The binder covers a leucine-rich, mostly helical surface, bordered by charged side chains, toward the C-terminal end of an HTH cro/C1-type domain-containing protein from Clostridia. All structures and binding changes here come from computer prediction, with nothing measured at the bench.

Target: MNLKFIPERLTLLRTQTGISAKDMSLSLGQKDTFIEEIEQKRLTPCMEDFLSICEFFKITPGEFFDEKNLNPTLLNQLLQKLIPLSGTALEDLLTHLSEVRDSIKKENEGFY

Starting binder, a 78-residue minibinder with three helices: RARDRLVAIIRRLSRAGNYSFSERASIIGEALSEAIDDVAEYYPRPDGSGESPATRAALIRAVRQEFFDIFIDFERAA

Predicted complex (target, then binder):
Amino acid sequence: MNLKFIPERLTLLRTQTGISAKDMSLSLGQKDTFIEEIEQKRLTPCMEDFLSICEFFKITPGEFFDEKNLNPTLLNQLLQKLIPLSGTALEDLLTHLSEVRDSIKKENEGFY
Amino acid sequence: RARDRLVAIIRRLSRAGNYSFSERASIIGEALSEAIDDVAEYYPRPDGSGESPATRAALIRAVRQEFFDIFIDFERAA
């Protein structure tokens, strides 16, 4: 993990929400350039500020650093929609997703 | 219906190489949200009383894993 990861990850997560760097800075109670300065590598956030950023996105620090998790906020939002579903609905959804994934794999393999 | 749309979106993303990382994730997320809405419509009212909490937790984890794997598969296909 290097110093470039945090600025680049912050930009990714912020743009996925659609909020500007200025508006995010103000939401955190910081000066309006705070997020831009982090993203431009001019400022390294302290631990308290980093934790506030994670709280803004409603993710854990582990999710922030999980580069394989491409959109942790979106994934968590999808999971929230699962809570009211019955077990029968969840089983049917799981079957749907398995069929979609099989279709993706067949499409890729039948590339010729 | 949402299944057909999801498959169509997958084919479009596989053929077009000009979508950004964020745009692909957003498009896939919307398609997955529609699949959830379709299932909720077919099973209209869960009272949540029929299955054990452990069974529900296992099903939710399995669905989460499928979402995660779909996002990865699209990243690799791009």

Each step mutates the working design, the best one so far. Mutated residues belong to the binder, and the partners they touch belong to the target.

## Step 1

What does Y43L/A62P/E75K do, given that Tyr43 in a loop rests on the target's Thr88, Ala89 and Asp92, Ala62 in helix 3 meets Leu94, and Glu75 in the tail meets Leu70?

The set is predicted to destabilize the complex severely and is dropped. No reliable bound arrangement emerges. Proline lacks the backbone NH that a helix needs, making A62P a plausible cause, though not an isolated one.

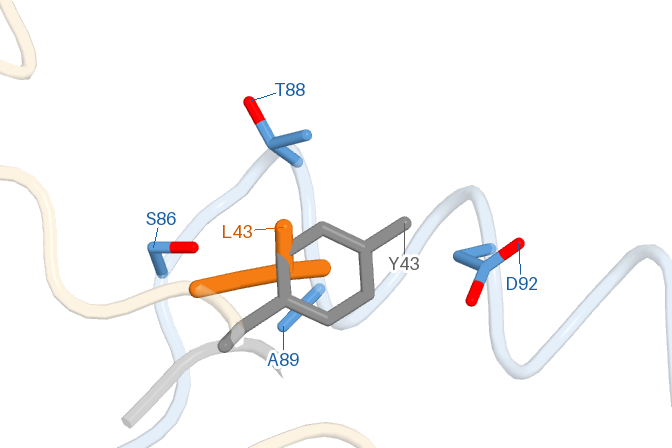
Y43L near the target's Thr88, Ala89 and Asp92, with the old side chain gray, the new one orange and target residues blue. Here and below, any dashes link polar atoms that lie close in one sampled model; the description keeps to bonds found in a majority of the models.

## Step 2

Besides Tyr43, the binder holds the target through helix 3, where Arg64 touches Leu75 and Leu79, and Phe67 sits among Leu75, Leu78, Leu79, Leu82 and Leu97. How does Y43Q/R64L/F67Y fare?

It brings a large predicted loss and is discarded. The model cannot place the binder with confidence. Burying a hydroxyl among leucines at position 67 may be costly, as may losing the ring at 43.

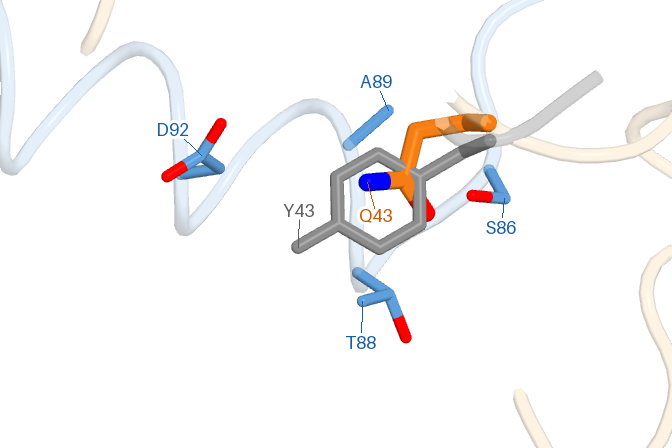
Y43Q beside the target's Thr88, Ala89 and Asp92.

## Step 3

Asp38 in helix 2 has no steady partner. In helix 3, Val63 touches the target's Leu82, Leu93 and Leu94, Asp69 forms a salt bridge with Arg101, and Ile70 meets Leu97 and Arg101. What follows from D38E/V63I/D69L/I70F?

The modelled interaction gets stronger, and this becomes the working design. Ile63 additionally reaches Leu90, and Phe70 reaches Val100. Leu69 lies against Arg101 without the salt bridge, while Glu38 stays off the target. Larger nonpolar side chains probably fill this surface better, although the credit is shared.

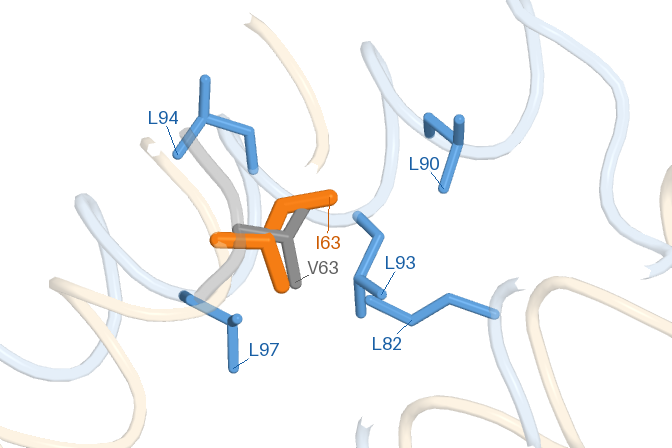
V63I among the target's Leu82, Leu90, Leu93 and Leu94.

## Step 4

Arg3, near the binder's N-terminus, lies on the target's His96 and Val100. In helix 2, Leu32 touches Leu78 and Ala40 grazes Leu85, while Phe71 in helix 3 covers Leu74 and Leu78. What happens with R3E/L32T/A40M/F71G?

This variant is far less likely to bind, by the model, and is set aside. Its position on the target is uncertain. Glycine removes a whole ring and favors helices poorly, and Glu3 could be repelled by the target's Glu99, but either explanation is conjecture.

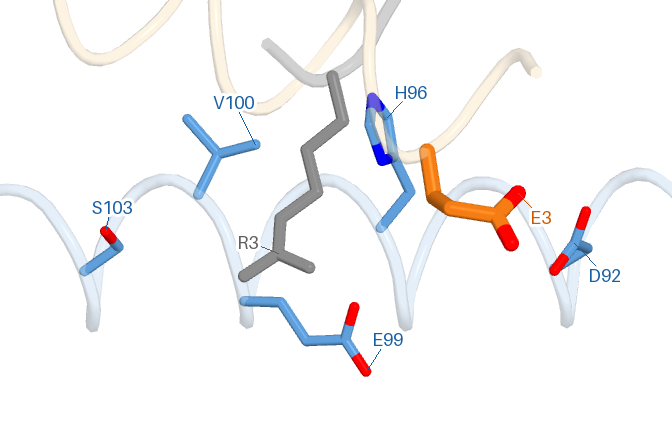
R3E, laid onto the earlier design's pose, near the target's His96, Glu99 and Val100.

## Step 5

How does R3I/Y43H compare, replacing the arginine on the target's His96 and Val100 and the tyrosine on Thr88, Ala89 and Asp92?

Predicted binding is essentially unchanged, so the working design stays. Ile3 keeps only His96. His43 retains the tyrosine's partners and hydrogen bonds to Asp92, suggesting that another polar ring can serve here.

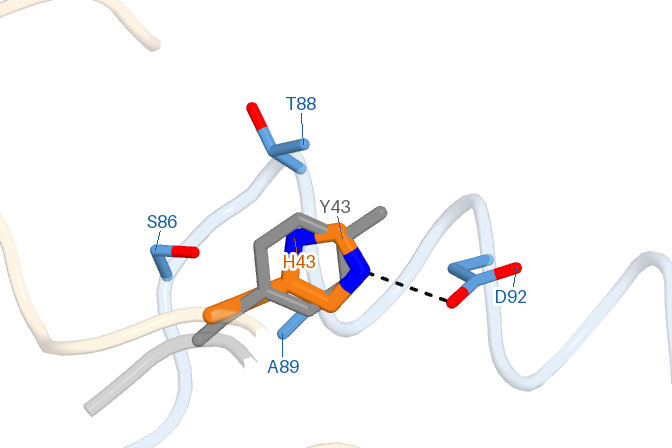
Y43H with the target's Thr88, Ala89 and Asp92.

## Step 6

What comes of R3Y/L32T, which again alters the arginine on the target's His96 and Val100, along with the helix 2 leucine on Leu78?

The computed effect is neutral, and neither mutation is kept. Tyr3 hydrogen bonds to Asp92 and touches Leu93 and His96, while Thr32 still reaches Leu78. These contacts may offset others that disappear, including the binder's Phe67 on Leu82. L32T alone seems unlikely to explain step 4.

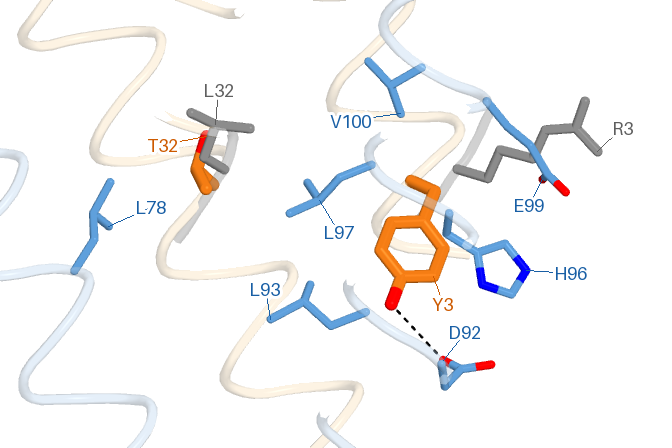
R3Y and L32T with the target's Leu78, Asp92, Leu93 and His96.

## Step 7

In helix 1, Leu6 touches the target's Val100 and Arg15 brushes Glu107. Glu66 in helix 3 lies along Leu97, hydrogen bonds to Ser98 and pairs with Arg101. What is the effect of L6I/R15V/E66P?

The combination is computed to be highly unfavorable and is rejected. No dependable complex is predicted. As in step 1, proline may distort helix 3, and here it also removes a side chain with useful polar partners.

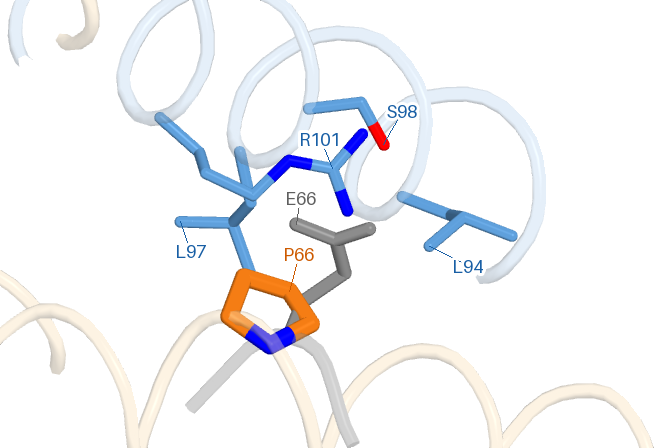
E66P near the target's Leu97, Ser98 and Arg101.

## Step 8

Ile36 in helix 2 nestles against the target's Leu78, Lys81 and Leu82, and Phe74 at the end of helix 3 rests on Arg101 and Ile104. Where does I36Q/F74V lead?

The modelled interaction gets weaker, so both originals remain. Gln36 hydrogen bonds to the backbone of Leu78 but loses Leu82, and Val74 has no steady partner. The new hydrogen bond apparently cannot repay the lost nonpolar contact.

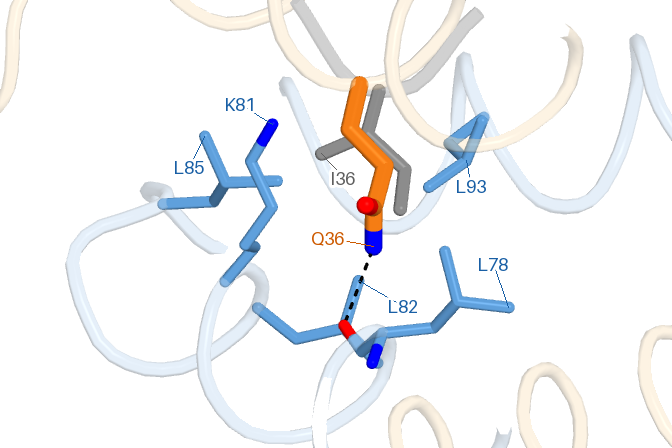
I36Q beside the target's Leu78, Lys81 and Leu82.

## Step 9

Leu32 and Phe71 both touch the target's Leu78, and Phe71 also covers Leu74. What does L32V/F71Y change?

The pair is predicted to destabilize the complex and is not adopted. Val32 keeps Leu78, but Tyr71 leaves both leucines for Leu70. Since threonine was tolerated at 32, the likelier cause is the added hydroxyl at 71, which may suit this greasy spot poorly.

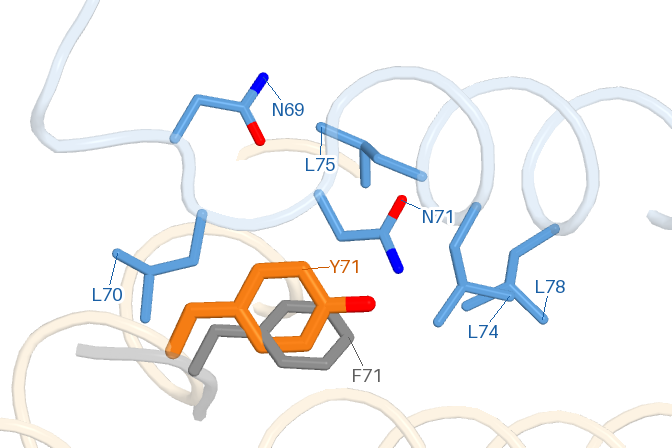
F71Y near the target's Leu70, Leu74 and Leu78.

## Step 10

Along helix 3, Arg56 hydrogen bonds to the target's backbone at Leu82, Ile83 and Leu85 and touches Leu90. Arg64 meets Leu79, and Phe70 spans Leu97, Val100 and Arg101. How does R56A/R64Q/F70L turn out?

The result is a predicted loss, and the working design stands. Ala56 makes no such hydrogen bonds and only skims Leu90. Gln64 keeps Leu79, but Leu70 of the binder retains just Arg101. Both the arginine's hold on the backbone and the ring's breadth could be missed.

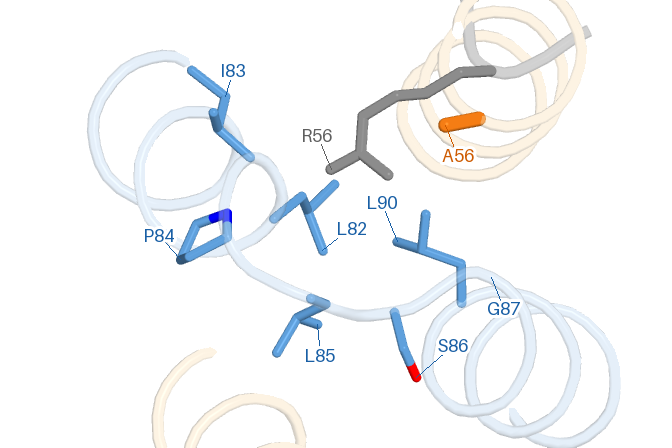
R56A with the target's Leu82, Ile83, Leu85 and Leu90.

## Step 11

The binder's first residue, Arg1, only grazes the target's His96, while Val7 in helix 1 touches Val100. What does R1Q/V7K bring?

It is computed to be favorable, and both mutations carry forward. Gln1 has no steady partner, whereas Lys7 hydrogen bonds to Ser103 and lies along Ile104. Lysine probably supplies the gain, since its long carbon chain and charged tip suit neighboring nonpolar and polar residues.

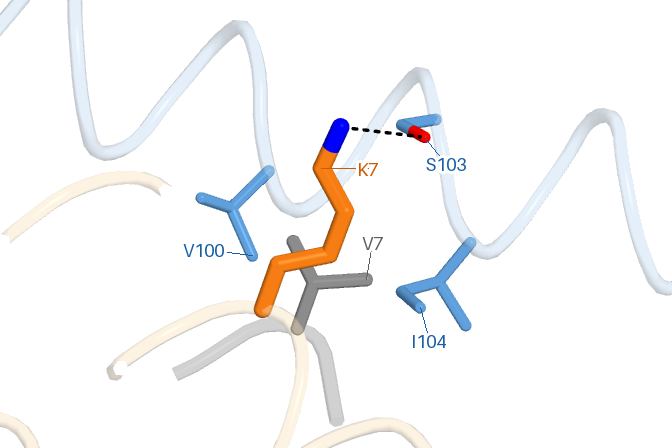
V7K beside the target's Val100, Ser103 and Ile104.

## Step 12

In helix 2, Ala25 is just within reach of the target's Asn71 and Leu74, and Val39 touches Ala89 and Leu93. Phe68 in helix 3 lies on Lys68 and Asn69. What results from A25L/V39F/F68L?

The set is predicted to stabilize the complex greatly and joins the working design. Leu25 meets the target's Leu70, Phe39 spreads over Asp92, Leu93 and His96, and Leu68 touches Asn69 and Leu75. Better nonpolar fit at separate sites is a reasonable explanation, with no mutation singled out.

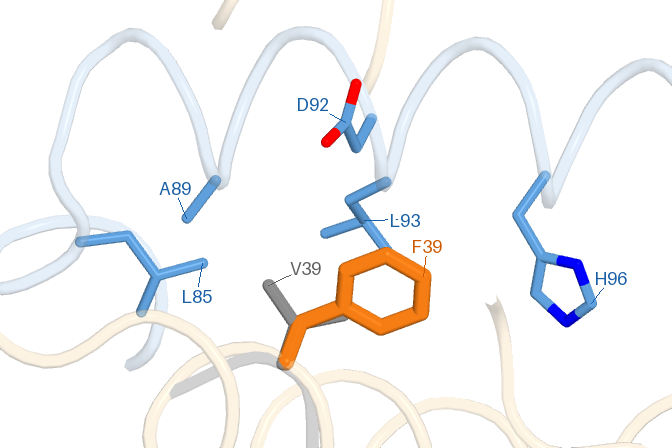
V39F against the target's Asp92, Leu93 and His96.

## Step 13

Ser22 in helix 2 has no steady partner, and Pro46 in the following loop touches the target's Ser86. How does S22D/P46E do?

The modelled interaction holds about level, and the pair is left out. Asp22 comes only fleetingly near Thr15 and Gln16, and Glu46 lets go of Ser86. Both positions seem peripheral.

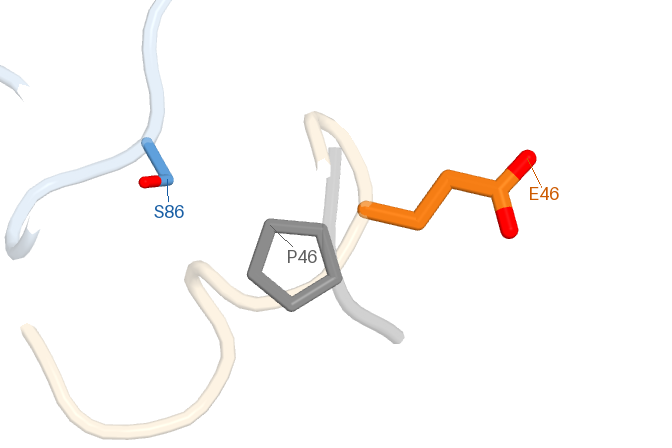
P46E near the target's Ser86.

## Step 14

Arg3 now hydrogen bonds to the backbone of the target's His96, Ser14 in helix 1 brushes Ile104 and Asn108, and Glu75 touches Leu70. What is the outcome of R3I/S14R/E75R?

The variant is less likely to bind, by the model, and is not kept. Arg14 settles against Ile104 and Asn108, and Arg75 keeps Leu70. Ile3 touches His96 without the hydrogen bond, while the binder's Lys7 loses Ser103 and Ile104, and Arg15 loses its salt bridge to Glu107. Helix 1 may have shifted.

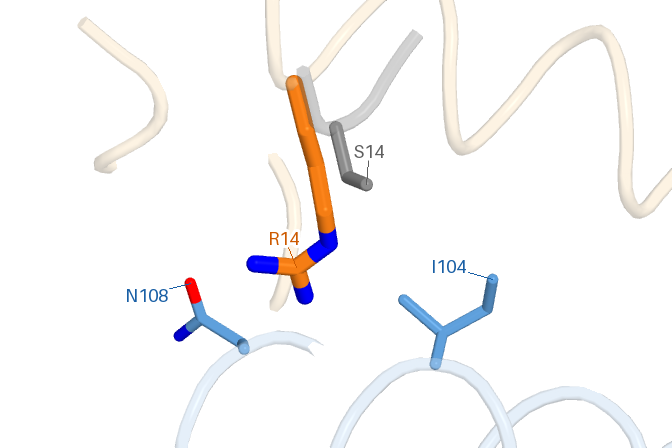
S14R beside the target's Ile104 and Asn108.

## Step 15

What does R3I/Y43H do in the current working design, where Arg3 bonds to the target's His96 and Tyr43 covers Thr88, Ala89 and Asp92, hydrogen bonding to the aspartate?

The pair that was neutral in step 5 is now computed to be unfavorable, and it is dropped. Ile3 still touches His96, but His43 only skims Ala89. The binder's Lys7 and Arg15 lose the same contacts as in step 14, hinting that Arg3 helps seat helix 1 in this newer design.

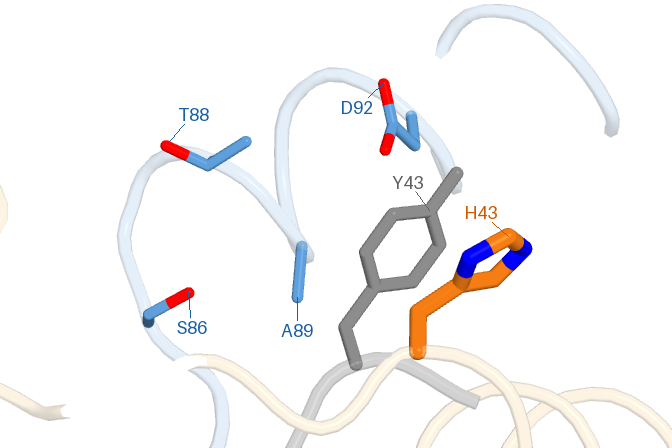
Y43H near the target's Thr88, Ala89 and Asp92.

## Step 16

Arg12 in helix 1 and Ser22 in helix 2 lack steady partners, while Tyr43 holds the target's Thr88, Ala89 and Asp92. How does R12D/S22D/Y43H fare?

There is no clear predicted gain or loss, so the working design is retained. Asp12 stays off the target, and Asp22 grazes Thr15 and Gln16. His43 touches Ala89 and hydrogen bonds to Asp92. Histidine is tolerated here with Arg3 present, which points toward R3I as the main liability in step 15.

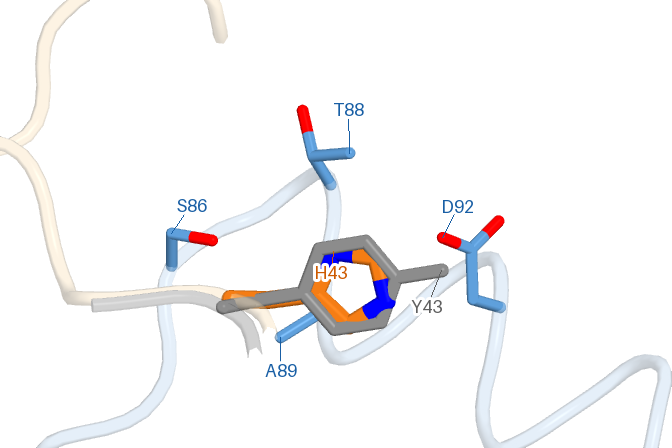
Y43H with the target's Ala89 and Asp92.

## The overall best design

The design from step 12 carries R1Q/V7K/A25L/D38E/V39F/V63I/F68L/D69L/I70F and is predicted to bind far better than the start, with a confidently modelled interface.

Final sequence: QARDRLKAIIRRLSRAGNYSFSERLSIIGEALSEAIDEFAEYYPRPDGSGESPATRAALIRAIRQEFLLFFIDFERAA

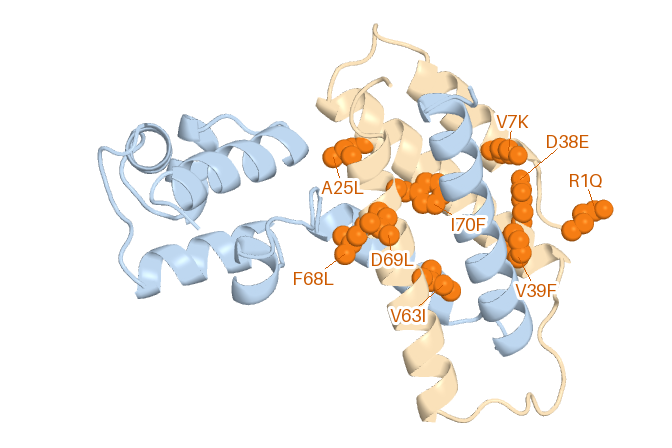
The whole final complex, with the target pale blue, the binder pale orange and side chains that differ from the start as orange spheres.

## What this target wants

The predictions favor broad nonpolar coverage of the target's leucines. Binder Ile36, Ile63 and Phe67 converge on Leu82, with Phe39 on Leu93, Phe70 on Leu97 and Val100, and Phe74 on Ile104. Binder Leu25, Leu68 and Phe71 cover the patch formed by the target's Leu70, Leu74 and Leu75.

Around this core, they favor long polar side chains: binder Arg56 for the backbone near Leu85, Arg3 for His96, Lys7 for Ser103, and acids at 37, 66 and 73 for Lys81 and Arg101. Binder position 43 suits a ring that can hydrogen bond to Asp92, while 12, 22 and 46 appear tolerant.

The predictions argue against proline in helix 3, polar groups at binder positions 36, 67 and 71, and shrinking 56, 70, 71 or 74. These warnings are inferences, because every step changed several residues at once.